Client: The target is biliverdin-producing heme oxygenase from Bacteroidota: MVAAKLKEKTKQAHLSLEKKMVGYIKKVASGKDYEKLLRLFYGYYAPLEPLLNKYINNNIIPAYSQRRKSDTILKDINTISSGAINFRKCGNLPQVNDVIEALGVLYVMEGSTMGGTIIAKMLNKQAAIPPESLTFFNGYGKDNLPMWQSFIAAVNERAANNEEKIVKSANDTFSKMEEWCDKFYEEYVTTA

The starting minibinder is: MKIKVDVKKLSEEERNFIIYYGENGFSKELIKILFKDLNGGQEFTDKEIDDKAKELVKEIYAL

The predicted pose of the binder on its target:
Amino acid sequence: MVAAKLKEKTKQAHLSLEKKMVGYIKKVASGKDYEKLLRLFYGYYAPLEPLLNKYINNNIIPAYSQRRKSDTILKDINTISSGAINFRKCGNLPQVNDVIEALGVLYVMEGSTMGGTIIAKMLNKQAAIPPESLTFFNGYGKDNLPMWQSFIAAVNERAANNEEKIVKSANDTFSKMEEWCDKFYEEYVTTA
Amino acid sequence: MKIKVDVKKLSEEERNFIIYYGENGFSKELIKILFKDLNGGQEFTDKEIDDKAKELVKEIYAL
Repeated sequence: MVAAKLKEKTKQAHLSLEKKMVGYIKKVASGKDYEKLLRLFYGYYAPLEPLLNKYINNNIIPAYSQRRKSDTILKDINTISSGAINFRKCGNLPQVNDVIEALGVLYVMEGSTMGGTIIAKMLNKQAAIPPESLTFFNGYGKDNLPMWQSFIAAVNERAANNEEKIVKSANDTFSKMEEWCDKFYEEYVTTA
Repeated sequence: MKIKVDVKKLSEEERNFIIYYGENGFSKELIKILFKDLNGGQEFTDKEIDDKAKELVKEIYAL
């Protein structure tokens, strides 16, 4: 099944990004630090979303219109910092030229929902981040697993015989997000 | 196993995450954090975590 190949072949890129991301998350000590983390995610997710929408809809992925979108990041930012502006966006995004590449990108974005609940708990505990500003990380709440499982079933159906392409797309998505993390945290980014 | 987890005391989200980890092996750093927090800060080897996750998946599905 395609999902098994994705799991196997993306493991190293996934782990590399995760280690870096968890490192930054552990350093969040305030709402200001948390806003910076949210701005990192928005800068990557927001410009990808229109590219995905060219190829993905409810017929391709169950409940796609109801799945987590970059607007939830913006909502959480505005909860912390009313009237926030000047959102820096990533300029080096993974390629999205067909449905298979779009599914590879979405694999990474949807997969982050499952770990997000652990991250939300960490942020609430270590920096007193209130639940109303943790909606992006909490994803679908108790529905995270069924939403992931229905996504994976669709990937296995839609990306059959395209394993190499979807693996390449997912790995590129992980790698370019890691590069974005490096740029974002090495450069001073002014939050308005 | 030395890892102690009472699946009945976990949130539904935590149970779902353990199933996700046990079936996929993703988010190793986050499962380590979860188990460490549940066990008074104790750290565990990758093998201990993987073996415990497999056990917990069976326990969660049995609820």

Consultant: All structures and binding effects here are computational predictions, not experimental measurements.

Client: In the first round, evaluate L to W at binder position 30, in helix 2. The leucine packs against the target's V22, G115, I118 and I119, and its backbone hydrogen-bonds to E18.

Consultant: It probably underperforms the starting design, which stays. Tryptophan also reaches the target's I25 and M122, but the backbone bond gives way to a different hydrogen bond with E18. Its bulk may displace the helix.

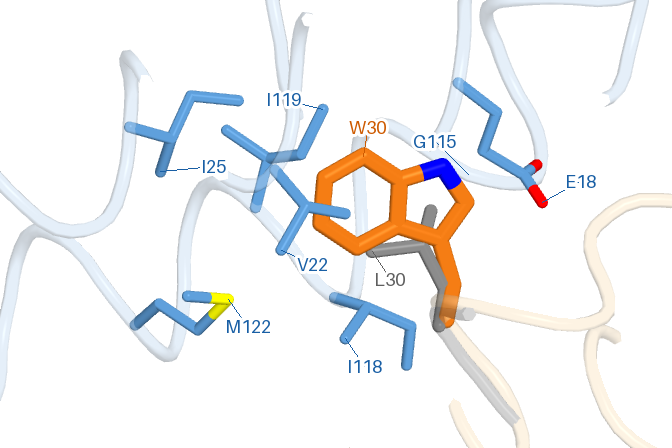
L to W at position 30 near E18, V22 and I118, with the old side chain gray, the new one orange and target residues blue. Throughout, dashed lines are the polar contacts of just the one model drawn; the description keeps to bonds found in a majority of the models.

Client: Does I to A at position 33, which rests on the target's M122 from helix 2, compromise recognition?

Consultant: No, predicted recognition is about the same, so I33 stays. Alanine only grazes M122, suggesting that this hydrophobic contact contributes little.

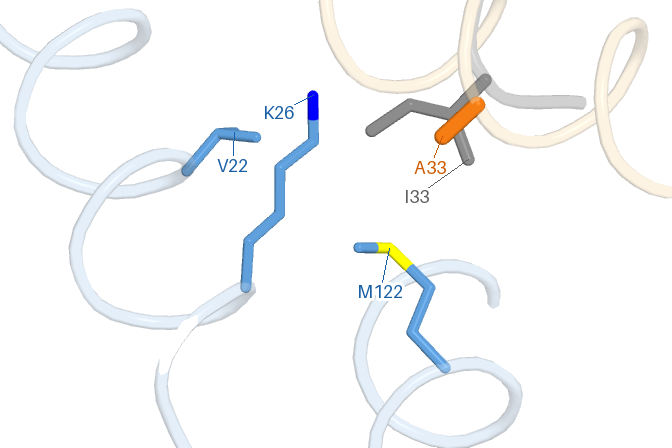
I to A at position 33, with target V22, K26 and M122.

Client: Tell me if F to H at position 17, E to L at 23 and S to N at 27 compromise binding. In helix 1, F17 covers target M114, G115 and I118, and E23's backbone bonds to K7. Loop residue S27 brushes H14, E18 and G115.

Consultant: Yes, predicted binding is severely compromised, with no reliable pose. Polar histidine may suit that hydrophobic patch poorly, but the three effects are inseparable.

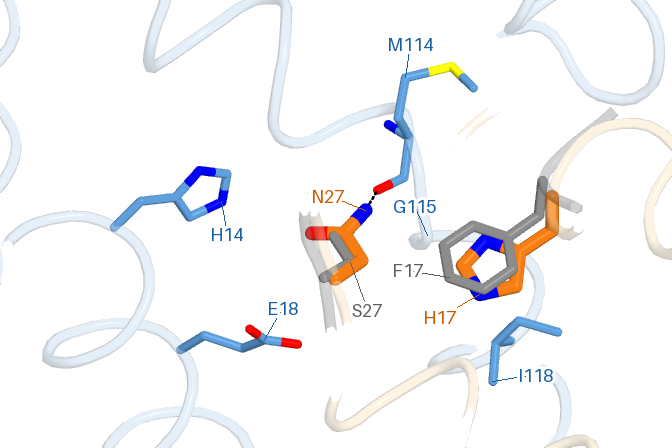
F to H at position 17 and S to N at 27, with target H14, M114 and I118.

Client: Tell me whether F to V at position 17 with F to L at 26 gains or loses affinity. In the loop, F26 lies against target K7, H14 and Y107.

Consultant: It loses predicted affinity. Valine retains only the target's I118, and leucine misses Y107. Both smaller side chains cover less surface, so either could be responsible.

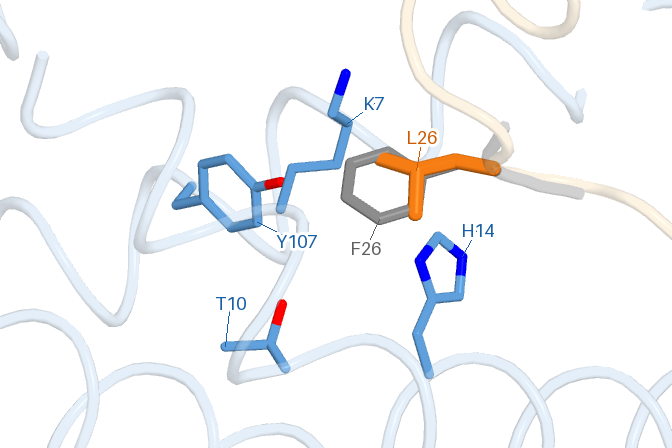
F to L at position 26, with target K7, H14 and Y107.

Client: Evaluate N to R at position 16. This helix 1 asparagine hydrogen-bonds to the target's K142 backbone and leans on L145.

Consultant: It probably falls far below the best design so far. Arginine touches K142 but loses the bond and L145, while binder E12 and E13 shed contacts. New hydrogen bonds elsewhere do not compensate. A short amide seems to fit this loop better than a long, positive side chain.

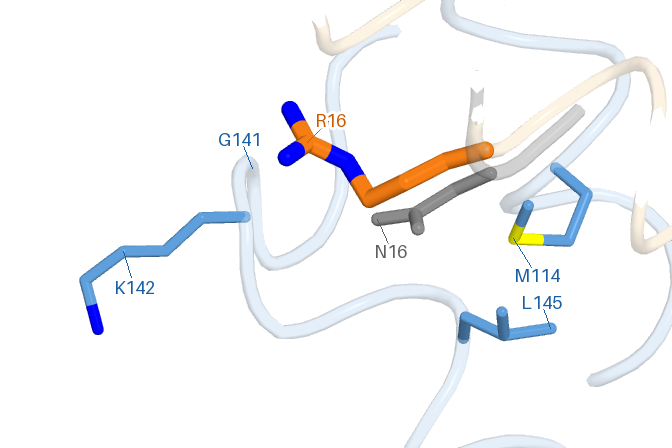
N to R at position 16, with target K142 and L145.

Client: Does N to I at position 16, with G to A at 25, compromise recognition? Loop residue G25 skims target K7.

Consultant: Yes, predicted recognition suffers badly, and no dependable pose emerges. Isoleucine cannot make asparagine's side-chain hydrogen bond, though losing glycine could also strain the loop.

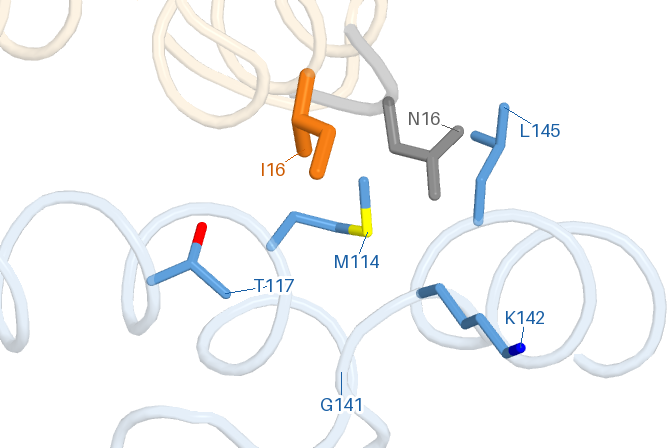
N to I at position 16, laid onto the earlier pose, with target K142 and L145.

Client: Tell me if E to Y at position 13, G to W at 25 and Y to Q at 61 compromise binding. E13, in helix 1, meets target T117, G141 and K142; Y61, in helix 3, grazes Q149.

Consultant: Yes, modelled binding weakens. Tyrosine keeps only T117, tryptophan hardly reaches K7 and K11, and glutamine finds no lasting partner. Losing hold of the target's loop is one possible cause.

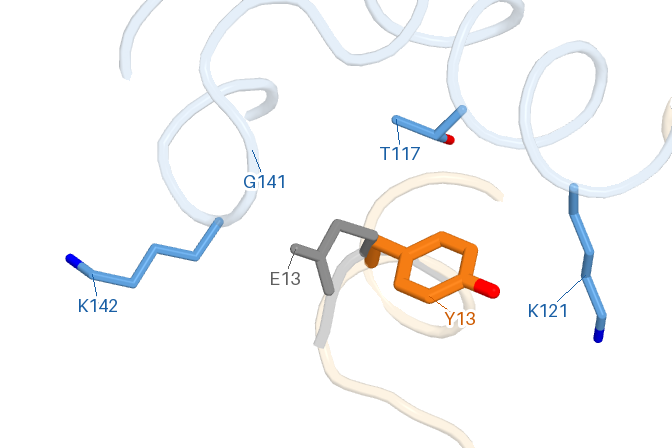
E to Y at position 13, with target T117, G141 and K142.

Client: Does E to Y at position 12, with G to D at 25, gain or lose affinity? E12, in helix 1, touches target K142.

Consultant: It loses predicted affinity. Tyrosine keeps that contact and aspartate forms a salt bridge with target K11, but binder L30 loses V22 and its E18 bond. The loop may need glycine's flexibility, although that replacement is never tested alone.

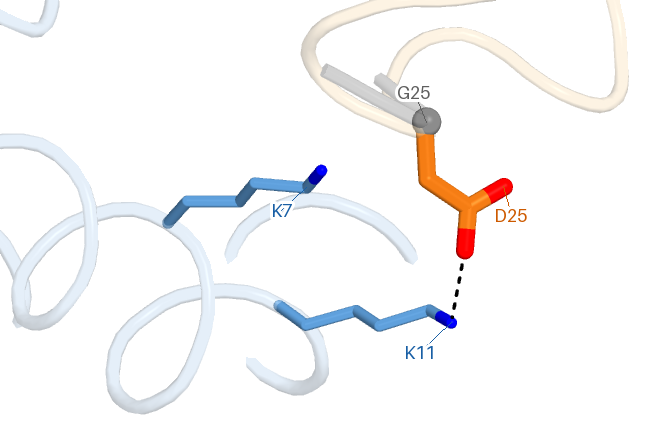
G to D at position 25, with target K7 and K11.

Client: Evaluate F to H at position 26 with E to I at 29. F26 meets target K7, H14 and Y107; E29, in helix 2, lies against E18, K19 and V22.

Consultant: The pair probably outperforms the starting design and becomes the best design so far. Histidine hydrogen-bonds to target H14 and Y107. Isoleucine adds L15, keeps the backbone bond to E18 and removes a negative charge beside it. Either replacement could explain the gain.

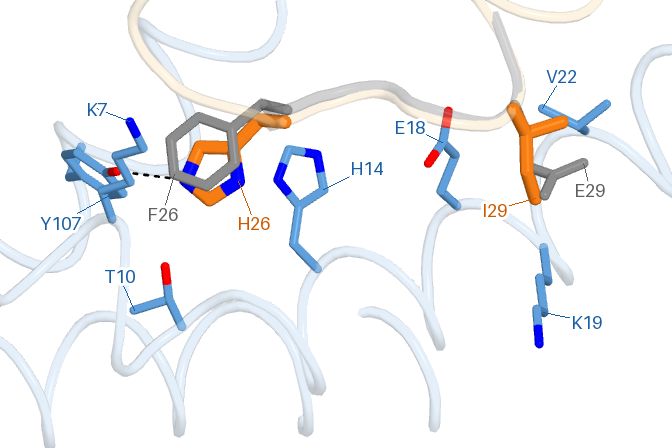
F to H at position 26 and E to I at 29, with target H14, E18 and Y107.

Client: Does L to I at position 34, which contacts target I118 from helix 2, compromise recognition?

Consultant: Yes, predicted recognition declines, so L34 stays. Isoleucine still meets I118, but binder E13 loses G141 and K142, and L30 loses V22. Branching nearer the backbone may shift the fit.

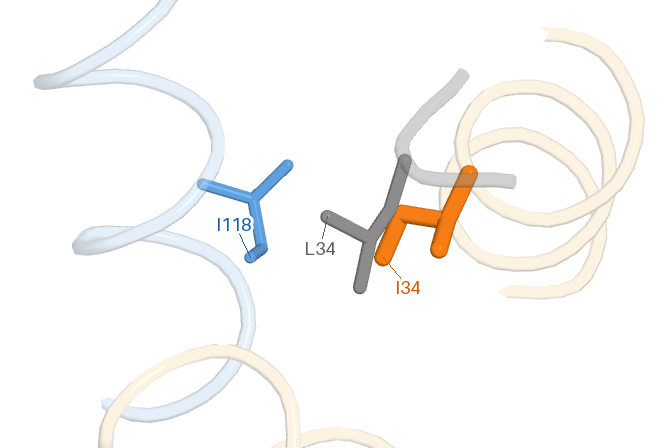
L to I at position 34, with target I118.

Client: Tell me if S to F at position 27 compromises binding. The serine only brushes target H14 and E18.

Consultant: It doesn't; it strengthens predicted binding and is carried forward. The ring nestles against H14, E18, G111, M114 and G115. Glycines have no side chain, so it probably fills space that serine leaves empty.

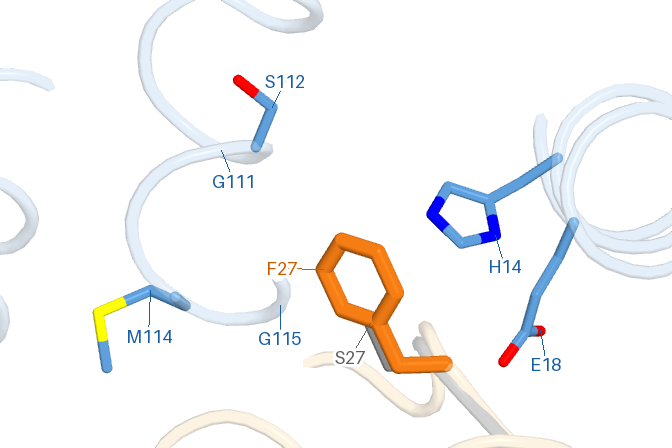
S to F at position 27, with target H14, G111, M114 and G115.

Client: Does E to Y at position 23, with Y to H at 61, gain or lose affinity? E23 bonds to target K7, and Y61 grazes Q149.

Consultant: Neither; predicted affinity is essentially unchanged, and the pair is not kept. The K7 bond uses the binder's backbone, so tyrosine preserves it. Histidine makes no stable contact, suggesting that position 61 matters little.

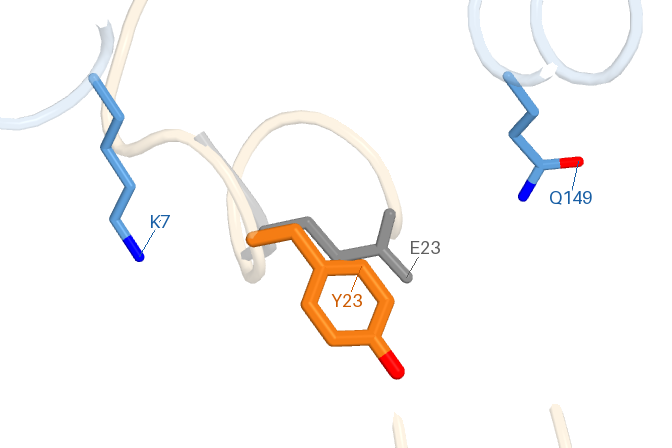
E to Y at position 23, with target K7 and Q149.

Client: Evaluate I to H at position 29 with L to H at 30. Both touch target V22 and bond to E18 through their backbones.

Consultant: They probably trail the best design so far by a wide margin. H29 adds a hydrogen bond to E18, but H30 loses its backbone bond and V22. Burying a polar ring against target I118 and I119 may be costly.

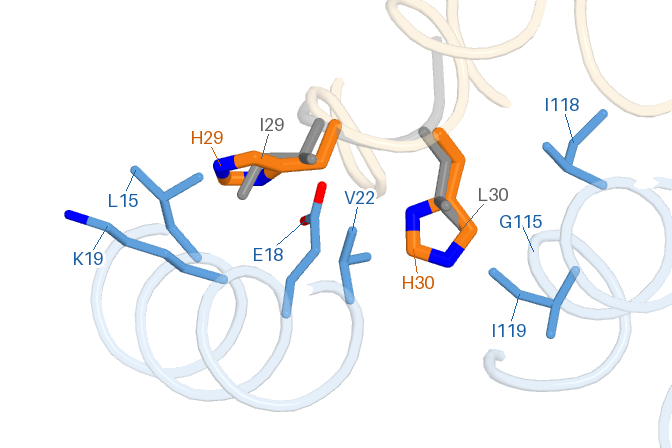
Histidine replacements at positions 29 and 30, with target E18, V22 and I118.

Client: Does E to W at position 12, with N to I at 24, compromise recognition? E12 touches target K142; N24, in helix 1, touches W148.

Consultant: Yes, predicted recognition drops sharply. Both contacts survive and tryptophan adds G141, but binder E13 leaves that target loop and N16 loses its hydrogen bond. Tryptophan may crowd them, though isoleucine could contribute.

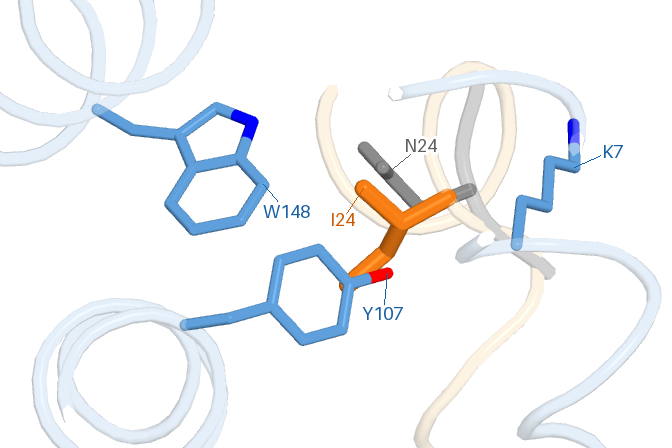
N to I at position 24, with target K7, Y107 and W148.

Client: Tell me if E to I at positions 12 and 14, with H to K at 26, compromises binding. In helix 1, the glutamates touch target K142 and K121 respectively. H26 now bonds to T10 and rests on H14 and Y107.

Consultant: It doesn't; predicted binding strengthens, and all three are kept. The isoleucines retain those contacts, perhaps along the lysines' hydrocarbon stems. The binder's new lysine hydrogen-bonds to target T10, Y107 and the K7 backbone. Its reach plausibly helps, but no replacement is isolated.

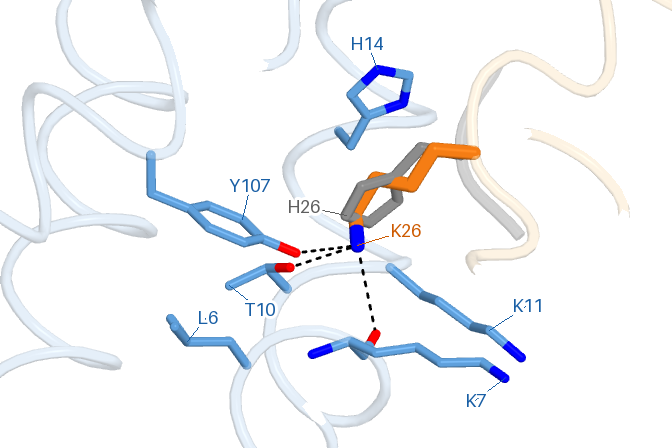
H to K at position 26, with target K7, T10 and Y107.

Client: Does I to E at position 12, with F to Y at 17, gain or lose affinity? I12 touches target K142; F17 covers M114, G115 and I118.

Consultant: It loses much of its predicted affinity. Glutamate keeps K142, but tyrosine loses G115, and binder K26 loses its K7 bond. Since earlier designs accommodate E12, I suspect the added hydroxyl on a hydrophobic patch.

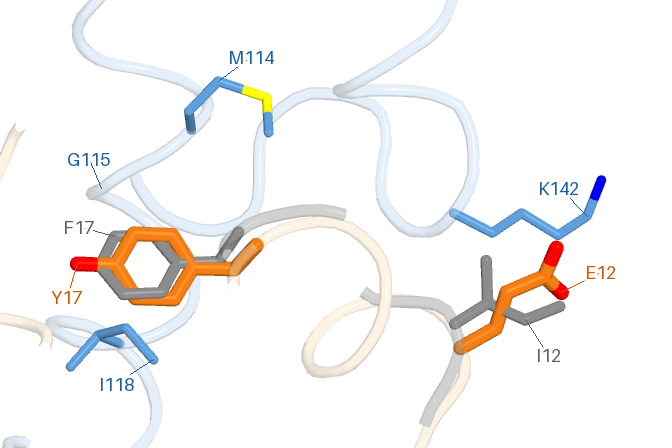
F to Y at position 17 and I to E at 12, with target M114, I118 and K142.

Client: Evaluate D to F at position 37, where helix 2 just reaches target K125.

Consultant: It probably does far worse than the best design so far, yielding no trustworthy pose. Attraction to the lysine may be lost, but so faint a contact hardly explains the drop.

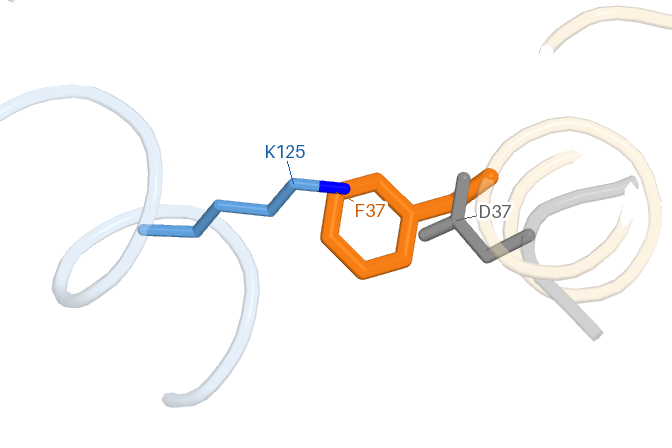
D to F at position 37, laid onto the earlier pose, with target K125.

Client: Which design is best overall?

Consultant: The one with I12, I14, K26, F27 and I29, predicted to be far better than the start, with a confidently modelled interface: MKIKVDVKKLSIEIRNFIIYYGENGKFKILIKILFKDLNGGQEFTDKEIDDKAKELVKEIYAL

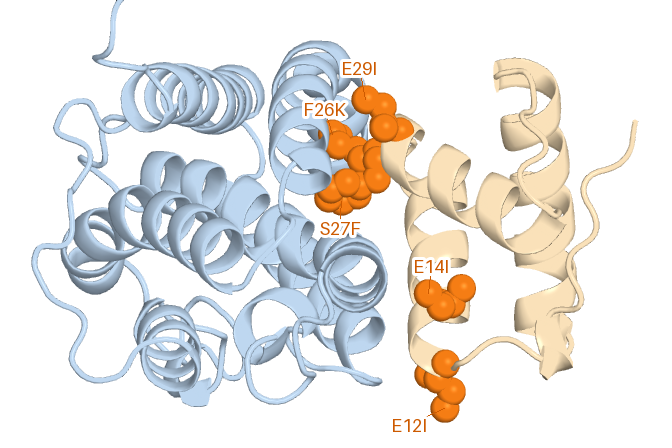
The final complex, with the target pale blue, the binder pale orange and the changed side chains as orange spheres.

Client: What does this target want from a binder?

Consultant: The predictions favor hydrophobic coverage around the target's G115 and I118, using phenylalanine at binder positions 17 and 27 and leucine at 30 and 34. Around that core, they favor asparagine at 16 for the target's K142 backbone, a hydrogen-bond donor at 26 for T10 and Y107, and preserved backbone bonds from positions 28 to 30 to E18. Isoleucines at 12, 14 and 29 fit, though, like the donor at 26, they improve predictions only in combinations. Positions 23, 33 and 61 look more tolerant.

They argue against arginine at 16, tryptophan at 30, isoleucine at 34 and phenylalanine at 37. Less certainly, they discourage polar rings at 17 or 30, aromatics at 12 and replacing glycine at 25.